# Shaping a minibinder for a Bacillota response regulator

The target is a DNA-binding response regulator from Bacillota.

Target sequence: MLSDQACVYDFLFMDIELGSENGIDLGLKIRKKHKNCHIIITSNYTKYLIDGYKVKADRYLLKPISQELFDSEMAPVFREYYAENTTIYDEKISRYRIRLNDIVYIDFFDKNSYLVFDNGKKLKTPYPLYYWEEKLSKEYFARCYKSILVNLNYIDTIVKNDIILVNKQKVPVSRFYRKQFEEKWLENIQRML

Starting minibinder: MVEVRIPEAHLVIERAEGTDGYRITISPGPGATREDRRDIRNFLPVFQQAFAEIDDEAELERLADELRGARSLVDLFEILADHFDRRRR

Predicted structure:
């Protein structure tokens, strides 16, 4: 489903050569306003690669673009797009559908699990952590601690026994879960490469 | 074989099997952030596409000397982009 009012397009294909010297400025403006828009740059030349990097383009495609090249280069971009838009619904948690990738981690304490979101909000659920681990087993979540299931897409790095998230929050990784957690994290990184 | 290591990335250029061309690989290094990993994912393919056209060892050695001076992932990408921009002129 294409974006609603905030982003007219989920994808923007930008032929940077058709633009004027304002191509980078336009791309930066679009990126600032639409952080999650997937920008694909096309060009006959590599000289605009740095501009593509500055606007954080998802791909830079050199012309001529065969169907084969398009399909192979865009497949990971489309996979990421679909992952970003996966939702779940459970009336015991919320009246609304929940975007799976908005959940930063799931924390279990005092007999309840809590979905922790990037905006700092938490949603209490009546389910044990095992329920989420099974439900999300094919998704981008992994157990890192007895009580924590983390969204692998939010991991910036790991320092000693702490997982550093892109929002600077920290969650622990225990020795017991470390090996299997790192295996899943590596798989998630490679899936996106 | 060219090998460059910086905290963000490990870059390798080697002769592609069965051809006279070269293959480039860039993988996240021990100091890579999530943004670094995304940048590698998003831009390595265009460099792999461009590297298929190199068959001159002297050209490769000049590029390698520039790459060894890189201090960041941005430096690596700028060196590569500038090189292939000059090549296509």
């Amino acid at each position: 489903m294409l974006s609603d009012q905030a982003c007219v397009y989920d994808f923007l294909f930008m032929d940077i050569e058709l633009g004027s010297e304002n191509g980078i400025d336009l791309g930066l403006k679009i990126r600032k306003k639409h952080k999650n828009c997937h920008i694909i740059i096309t060009s006959n030349y590599t000289k605009y690669l740095i501009d593509g990097y500055k606007v954080k383009a998802d791909r830079y495609l050199l012309k001529p673009i065969s169907q084969e090249l398009f399909d192979s280069e865009m497949a990971p971009v489309f996979r990421e797009y679909y992952a970003e838009n996966t939702t779940i619904y459970d009336e015991k948690i919320s009246r609304y559908r929940i975007r799976l990738n908005d959940i930063v981690y799931i924390d279990f304490f005092d007999k309840n699990s809590y979905l922790v979101f990037d905006n700092g909000k938490k949603l209490k659920t009546p389910y044990p952590l095992y329920y989420w681990e099974e439900k999300l087993s094919k998704e981008y979540f992994a157990r890192c601690y007895k009580s924590i299931l983390v969204n692998l897409n939010y991991i910036d790095t790991i320092v000693k026994n702490d997982i550093i998230l892109v929002n600077k929050q920290k969650v622990p990784v225990s020795r017991f879960y470390r090996k299997q957690f790192e295996e899943k994290w590596l798989e998630n990184i490679q899936r996106m490469l | 074989m060219v090998e460059v290591r910086i905290p963000e990335a490990h870059l390798v250029i080697e002769r592609a099997e069965g051809t006279d061309g070269y293959r480039i690989t860039i993988s996240p290094g021990p100091g890579a952030t999530r943004e670094d990993r995304r940048d590698i994912r998003n831009f390595l393919p265009v460099f792999q596409q461009a590297f298929a056209e190199i068959d001159d060892e002297a050209e490769l050695e000049r590029l390698a000397d520039e790459l060894r001076g890189a201090r960041s992932l941005v430096d690596l990408f700028e060196i590569l982009a500038d090189h292939f921009d000059r090549r296509r002129r």

All structures here are predictions, and every effect on binding is computed from them rather than measured.

## Along the binder's helices

Round 1 tries Arg34Ala/Phe43Leu in the binder's first helix, and with these mutations the predicted affinity falls. Arg34 hydrogen-bonds to the backbone of target Asn153 and rests against target Val166, while alanine keeps only a backbone bond to target Asp156. Phe43 fits among target Leu49, Gly52, Tyr53 and Tyr60, of which leucine reaches only Tyr53. Either loss could be responsible. The starting design remains the incumbent, the best so far and the base for the next round.

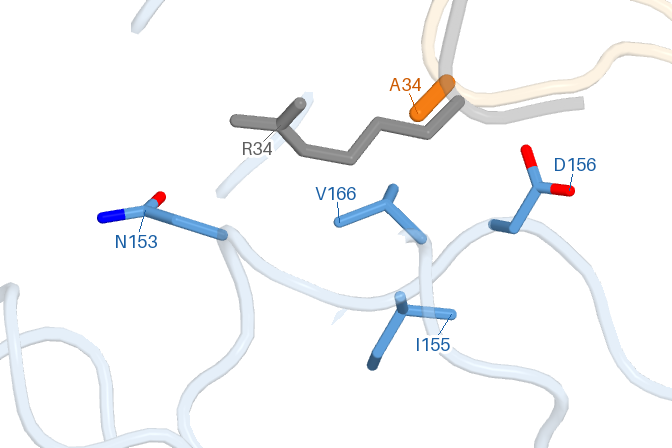
Arg34Ala near target Asn153, Asp156 and Val166, with the old side chain in gray, the new one in orange and target residues in blue. Dashes in these pictures mark polar contacts in a single prediction; the text goes by what most predictions agree on, which may be fewer bonds.

In round 2, Ala50Leu appears to improve predicted binding. Alanine, farther along the first helix, has no steady contact with the target, but leucine reaches target Thr46 and Leu62. The larger hydrophobic side chain likely fills unused space, outweighing the hydrogen bonds lost at binder Arg41 and Arg88. This design becomes the incumbent.

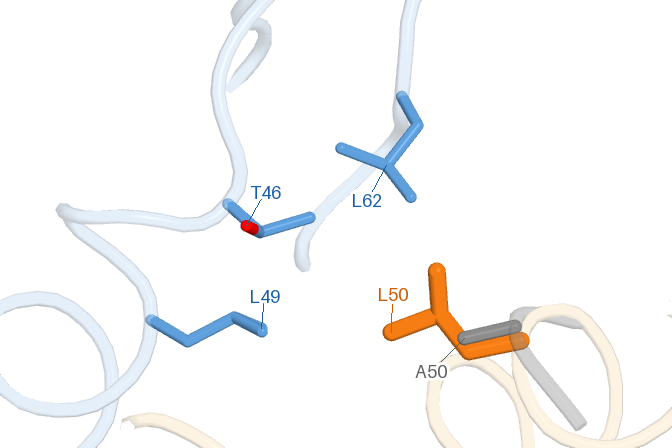
Ala50Leu with target Thr46, Leu49 and Leu62.

Round 3 moves to the third helix, where computed affinity after Phe84Tyr stands below that of the incumbent. Both residues bond to target Thr46 through their backbone. Tyrosine also leans on that threonine, and binder Pro28 meets target Leu193. These added contacts do not explain the decline. Phe84 stays.

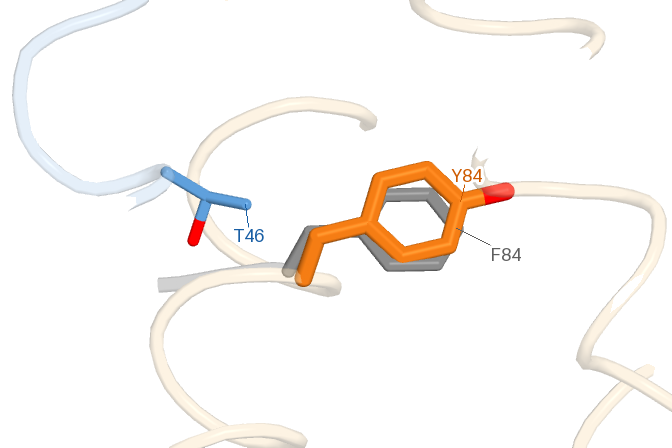
Phe84Tyr beside target Thr46.

## The middle of the first helix

Round 4 tests Asn42Glu, which in this binder reduces predicted binding. Asn42 lies against target Asp58. Glutamate extends that contact to target Ala57 and Arg59 and adds hydrogen bonds to the target's backbone, but binder Val74 and Phe77 lose touch with target Tyr53. Placing a negative charge beside an aspartate may cost more than the new contacts return, and the mutation is dropped.

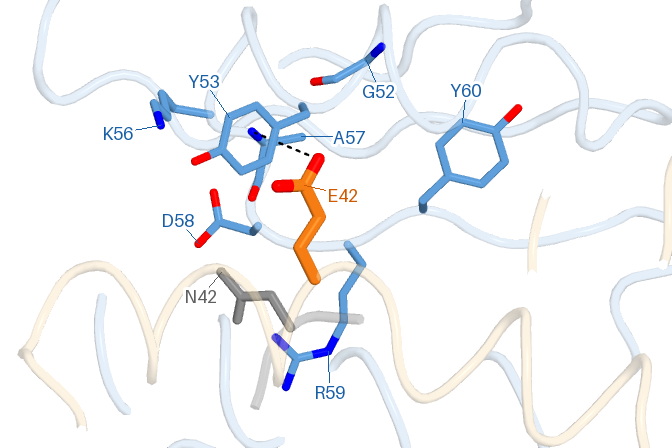
Asn42Glu with target Ala57, Asp58, Arg59 and Tyr60.

The Arg38Trp variant of round 5 is predicted to bind less strongly. Arg38 only grazes target Lys56 and Asp58, and tryptophan does little more than brush target Glu80. A large aromatic ring with so little to rest on is plausibly a poor trade for a positive charge near acidic residues. Arg38 is kept.

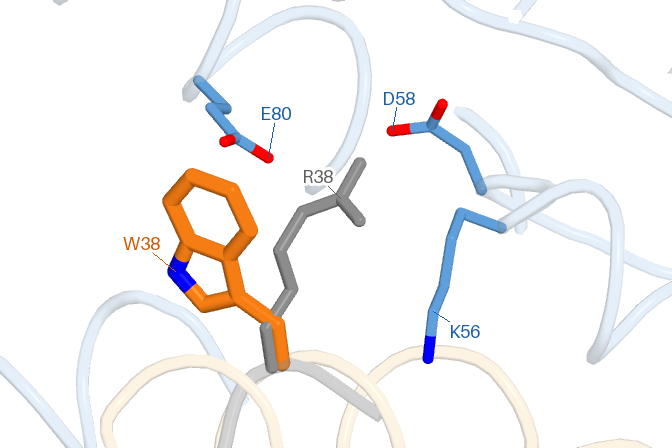
Arg38Trp with target Lys56, Asp58 and Glu80.

With Arg34Ala/Val46Leu/Gln49Arg in round 6, modelled affinity stays about where it was. Ala34 again gives up target Asn153 and Val166. Meanwhile, Leu46 adds target Tyr60 to valine's contacts with target Leu49 and Leu62, and Arg49 replaces a scarcely engaged glutamine, lying against target Leu69 and forming a salt bridge with target Glu73. Gains and losses may cancel, and none of these mutations is carried forward.

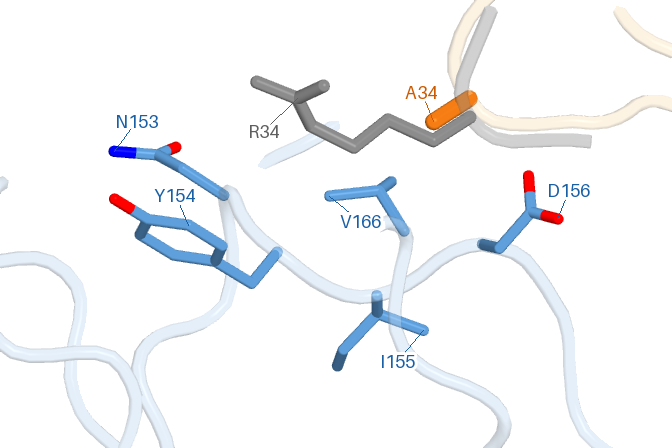
Arg34Ala with target Asn153, Ile155, Asp156 and Val166.

In round 7, Pro45Ile appears to impair predicted binding severely. Proline only skims target Arg59 and Glu73, whereas isoleucine settles against Arg59. Elsewhere, hydrogen bonds disappear from binder Asp39 to target Tyr53 and from binder Phe84 to target Thr46. Proline constrains the backbone and can bend a helix, so it may set a shape on which distant contacts depend. It stays in place.

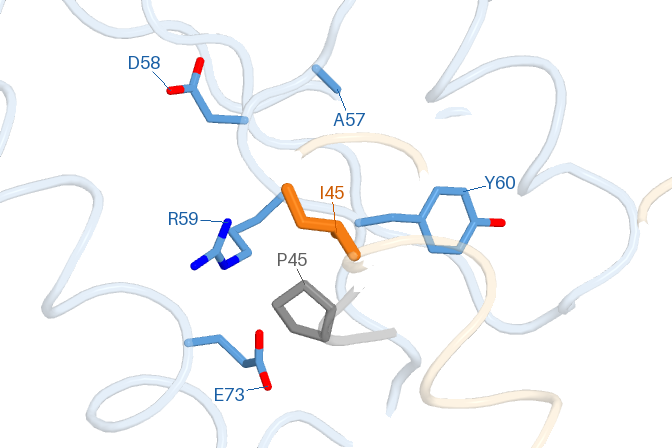
Pro45Ile near target Arg59 and Glu73.

Predicted affinity after round 8's Arg41Asp/Asn42Glu stands far below that of the incumbent. Arg41 normally pairs with target Glu80 and lies along target Met192 and Leu193, while Asn42 touches target Asp58. The variant cannot be placed reliably on the target, so its contacts are unknown. Repulsion between the new carboxylates and the target's acidic residues is a reasonable guess. Both mutations are discarded.

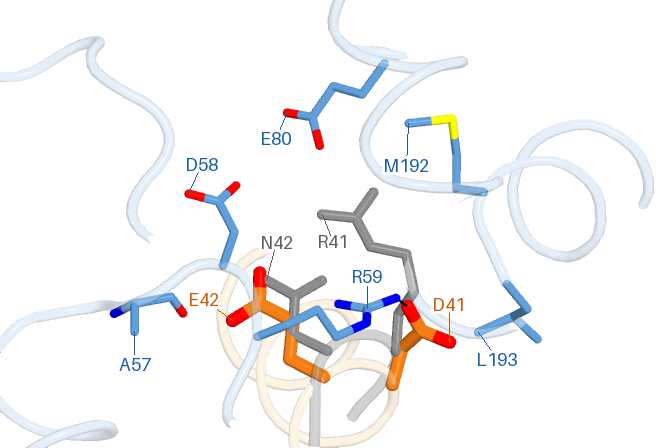
Arg41Asp/Asn42Glu with target Asp58, Glu80, Met192 and Leu193.

## The target's surface from Thr46 to Lys56

Round 9 combines Arg38Tyr/Asp39Leu/Phe77Leu, and in this binder the set reduces computed binding. Tyr38, like the arginine before it, hardly meets the target. Leu39 still touches target Tyr53 but loses aspartate's hydrogen bond to it and the salt bridge to target Lys56. On the third helix, Leu77 contacts target Ile50 where phenylalanine met Tyr53, and other binder residues let go of target Thr46. No single cause can be picked out, and the incumbent holds.

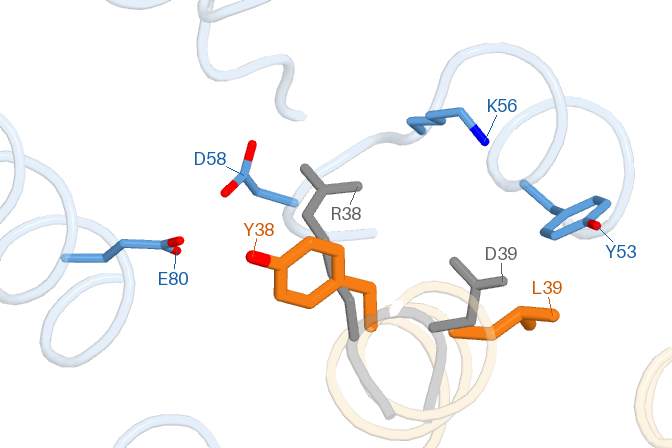
Asp39Leu and Arg38Tyr with target Tyr53, Lys56, Asp58 and Glu80.

The Gly31Ala/Asp85Ser variant of round 10 is expected to bind more strongly. Binder position 31 sits in a loop and makes no lasting target contact either way. In the third helix, Asp85 touches target Lys47 and bonds to target Thr46 through its own backbone. Serine keeps the Lys47 contact and hydrogen-bonds to the backbone of target Thr46, Lys47 and Ile50. A small hydroxyl that can both donate and accept may suit this spot, though Ala31 could also help by stiffening its loop. Both mutations join the incumbent.

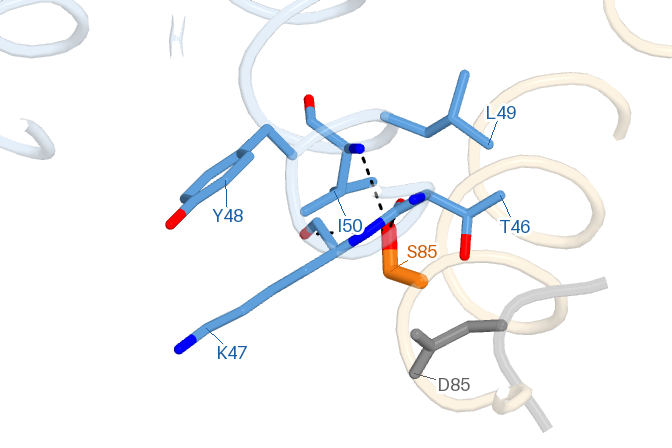
Asp85Ser with target Thr46, Lys47 and Ile50.

With Glu35Asp in round 11, predicted affinity is essentially unchanged. Glu35, in the first helix, forms a salt bridge with target Lys56, and the shorter aspartate has no steady partner. That bridge seems to contribute little here, perhaps because binder Asp39 also pairs with the lysine. The incumbent keeps Glu35.

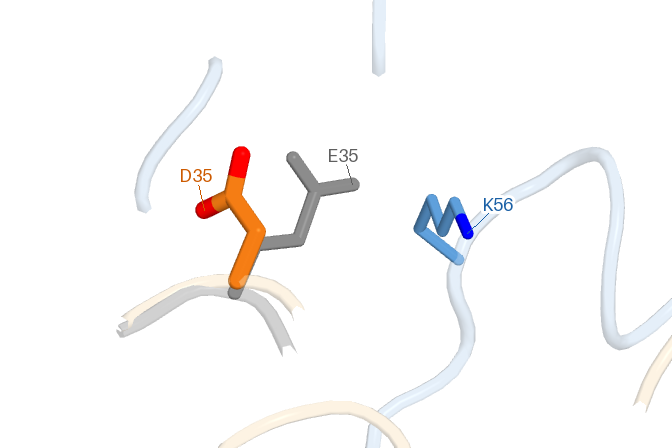
Glu35Asp near target Lys56.

In round 12, Asp39Ala/Gln49Arg/Val74Glu appears to improve modelled binding. Ala39 stays against target Tyr53 while giving up aspartate's hydrogen bond to it and the bridge to target Lys56. Arg49 firms up a faint contact with target Leu69, and Glu74, on the third helix, does the same with Tyr53. Binder Phe43 also gains target Leu49, and binder Asn42 bonds to the backbone of target Ala57. A closer overall fit may outweigh the lost polar contacts, but the credit belongs to the whole set, which passes into the incumbent.

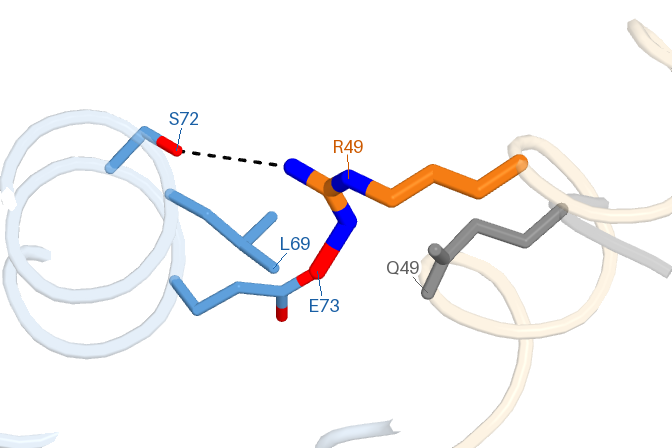
Gln49Arg with target Leu69, Ser72 and Glu73.

## The binder's phenylalanines

Computed affinity after round 13's Arg34Ala/Phe43Tyr stands below that of the incumbent. Tyr43 retains most of phenylalanine's packing, loses target Ala57, and hydrogen-bonds to the backbone of target Leu49, Gly52 and Tyr53. Ala34 once more releases target Asn153 and Val166. The hydroxyl may be costly to bury, but the missing arginine could equally explain the result. Neither mutation is kept.

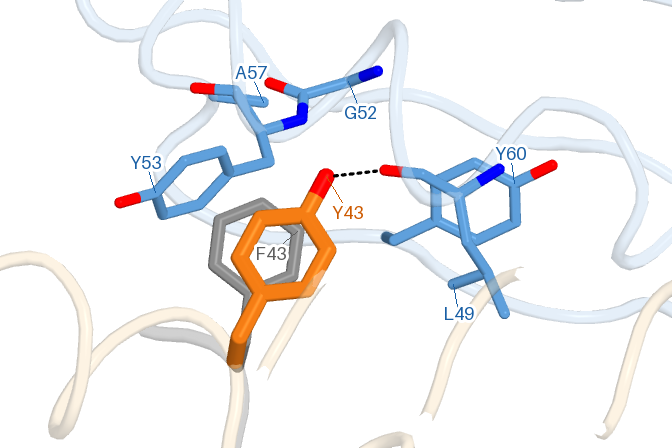
Phe43Tyr among target Leu49, Gly52, Tyr53, Ala57 and Tyr60.

Round 14 brings Phe84Leu, which in this binder does not appreciably alter predicted binding. Phe84 now rests on target Thr46 as well as bonding to it through the backbone. Leucine preserves only the backbone bond, which suggests that the ring's packing adds little. The incumbent carries on with Phe84.

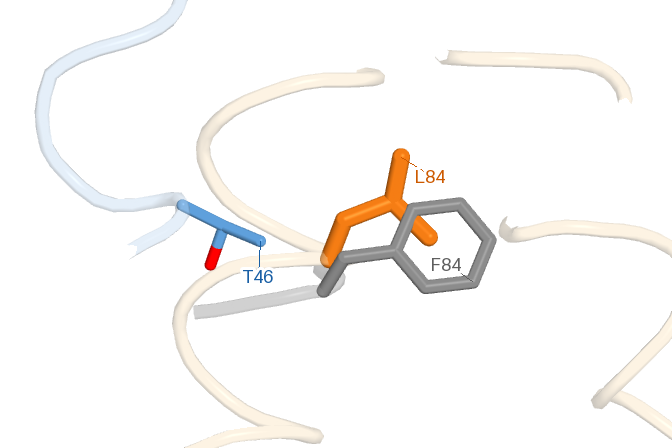
Phe84Leu beside target Thr46.

The Arg37Tyr/Phe43Ile variant of round 15 is predicted to bind far less strongly. Tyr37 maintains arginine's contact with target Ile189 but not its hydrogen bonds to the backbone of target Ile155 and Asp156. Ile43, like leucine earlier, touches only target Tyr53 out of the whole pocket that phenylalanine occupies. Weakening a polar anchor and a hydrophobic one together could explain so large a drop, and the variant is set aside.

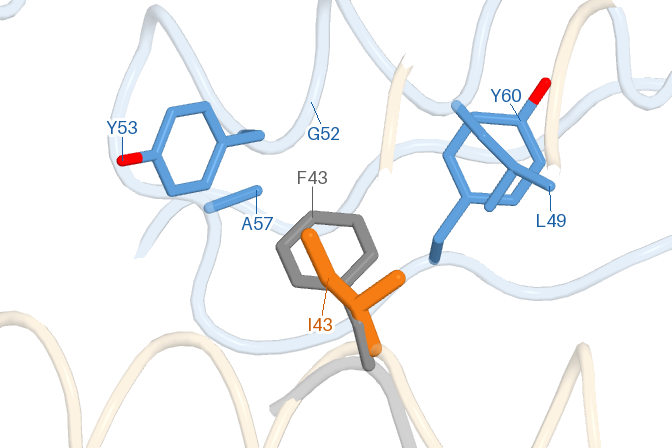
Phe43Ile among target Leu49, Gly52, Tyr53, Ala57 and Tyr60.

## Facing target Asp58 and Glu80

With Arg38Glu/Asn42Glu in round 16, modelled affinity falls sharply. In the incumbent, Arg38 now forms a salt bridge with target Glu80, and Asn42 hydrogen-bonds to target Arg59 and the backbone of target Ala57. Glu38 finds no steady partner, while Glu42 loses those bonds and presses its charge close to target Asp58. As in rounds 4 and 8, repulsion is a likely contributor. The pair is dropped.

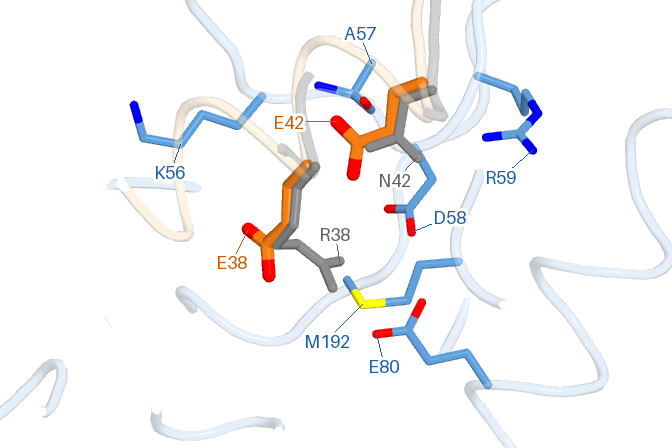
Arg38Glu/Asn42Glu with target Ala57, Asp58, Arg59 and Glu80.

In round 17, Arg38Tyr/Asn42Tyr/Glu78Gly appears to have almost no effect on predicted binding. Tyr38 leaves target Glu80 for target Tyr53, Lys56 and Ala57. Tyr42 trades asparagine's hydrogen bonds for others to the backbone of target Leu49 and Tyr53, and packs broadly around them. Gly78 sheds a marginal contact with target Ile50. Binder Arg41 also loses its bridge to target Glu80, so new aromatic packing may simply offset lost charge pairing. The incumbent is unchanged.

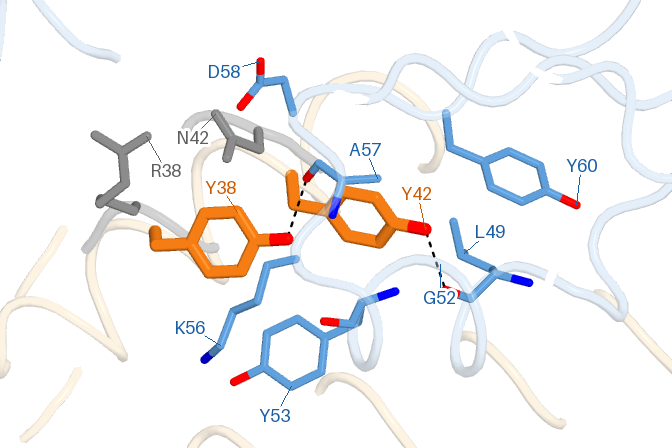
Arg38Tyr and Asn42Tyr with target Leu49, Tyr53, Lys56, Ala57 and Tyr60.

## The interface as a whole

The best design comes from round 12 and carries Gly31Ala/Asp39Ala/Gln49Arg/Ala50Leu/Val74Glu/Asp85Ser. It is predicted to bind far better than the starting design, and its interface is modelled with confidence.

Final sequence: MVEVRIPEAHLVIERAEGTDGYRITISPGPAATREDRRAIRNFLPVFQRLFAEIDDEAELERLADELRGARSLEDLFEILADHFSRRRR

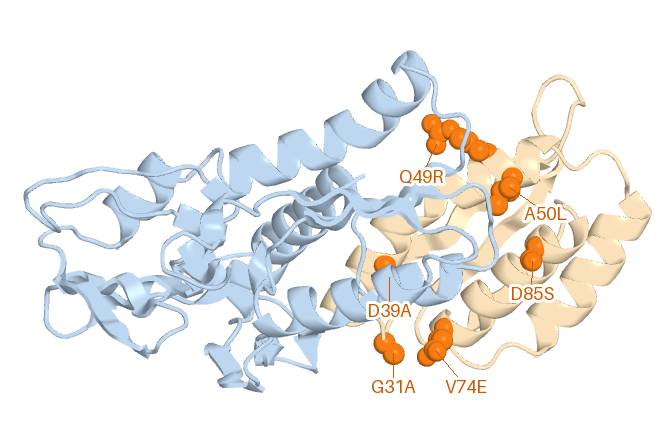
The final complex, with the target in pale blue, the binder in pale orange and side chains that differ from the start as orange spheres.

The predictions favor a binder with a hydrophobic center on its first helix. Phe43 fills the pocket around target Leu49, Tyr53 and Tyr60, Val46 and Phe47 support it, and leucine at 50 extends the packing to target Thr46 and Leu62. Every variant that replaces Phe43 fares worse, although each carries another mutation too. Proline is preferred over isoleucine at 45, possibly for the shape it gives the helix.

Around that center, the models favor arginines at binder positions 34 and 37 to hold the target's backbone near Asn153 and Asp156, arginines at 38 and 41 facing target Glu80, and a neutral hydrogen-bonding residue at 42. Small side chains at 39 and 85, arginine at 49 and glutamate at 74 are favored as parts of combinations, while positions 35 and 84 tolerate aspartate and leucine, respectively.

Above all, the predictions argue against glutamate at binder position 42, beside target Asp58, especially with another acid at 38 or 41. They also disfavor tryptophan at 38 and tyrosine at 84, and the latter shows that an added contact need not bring stronger predicted binding.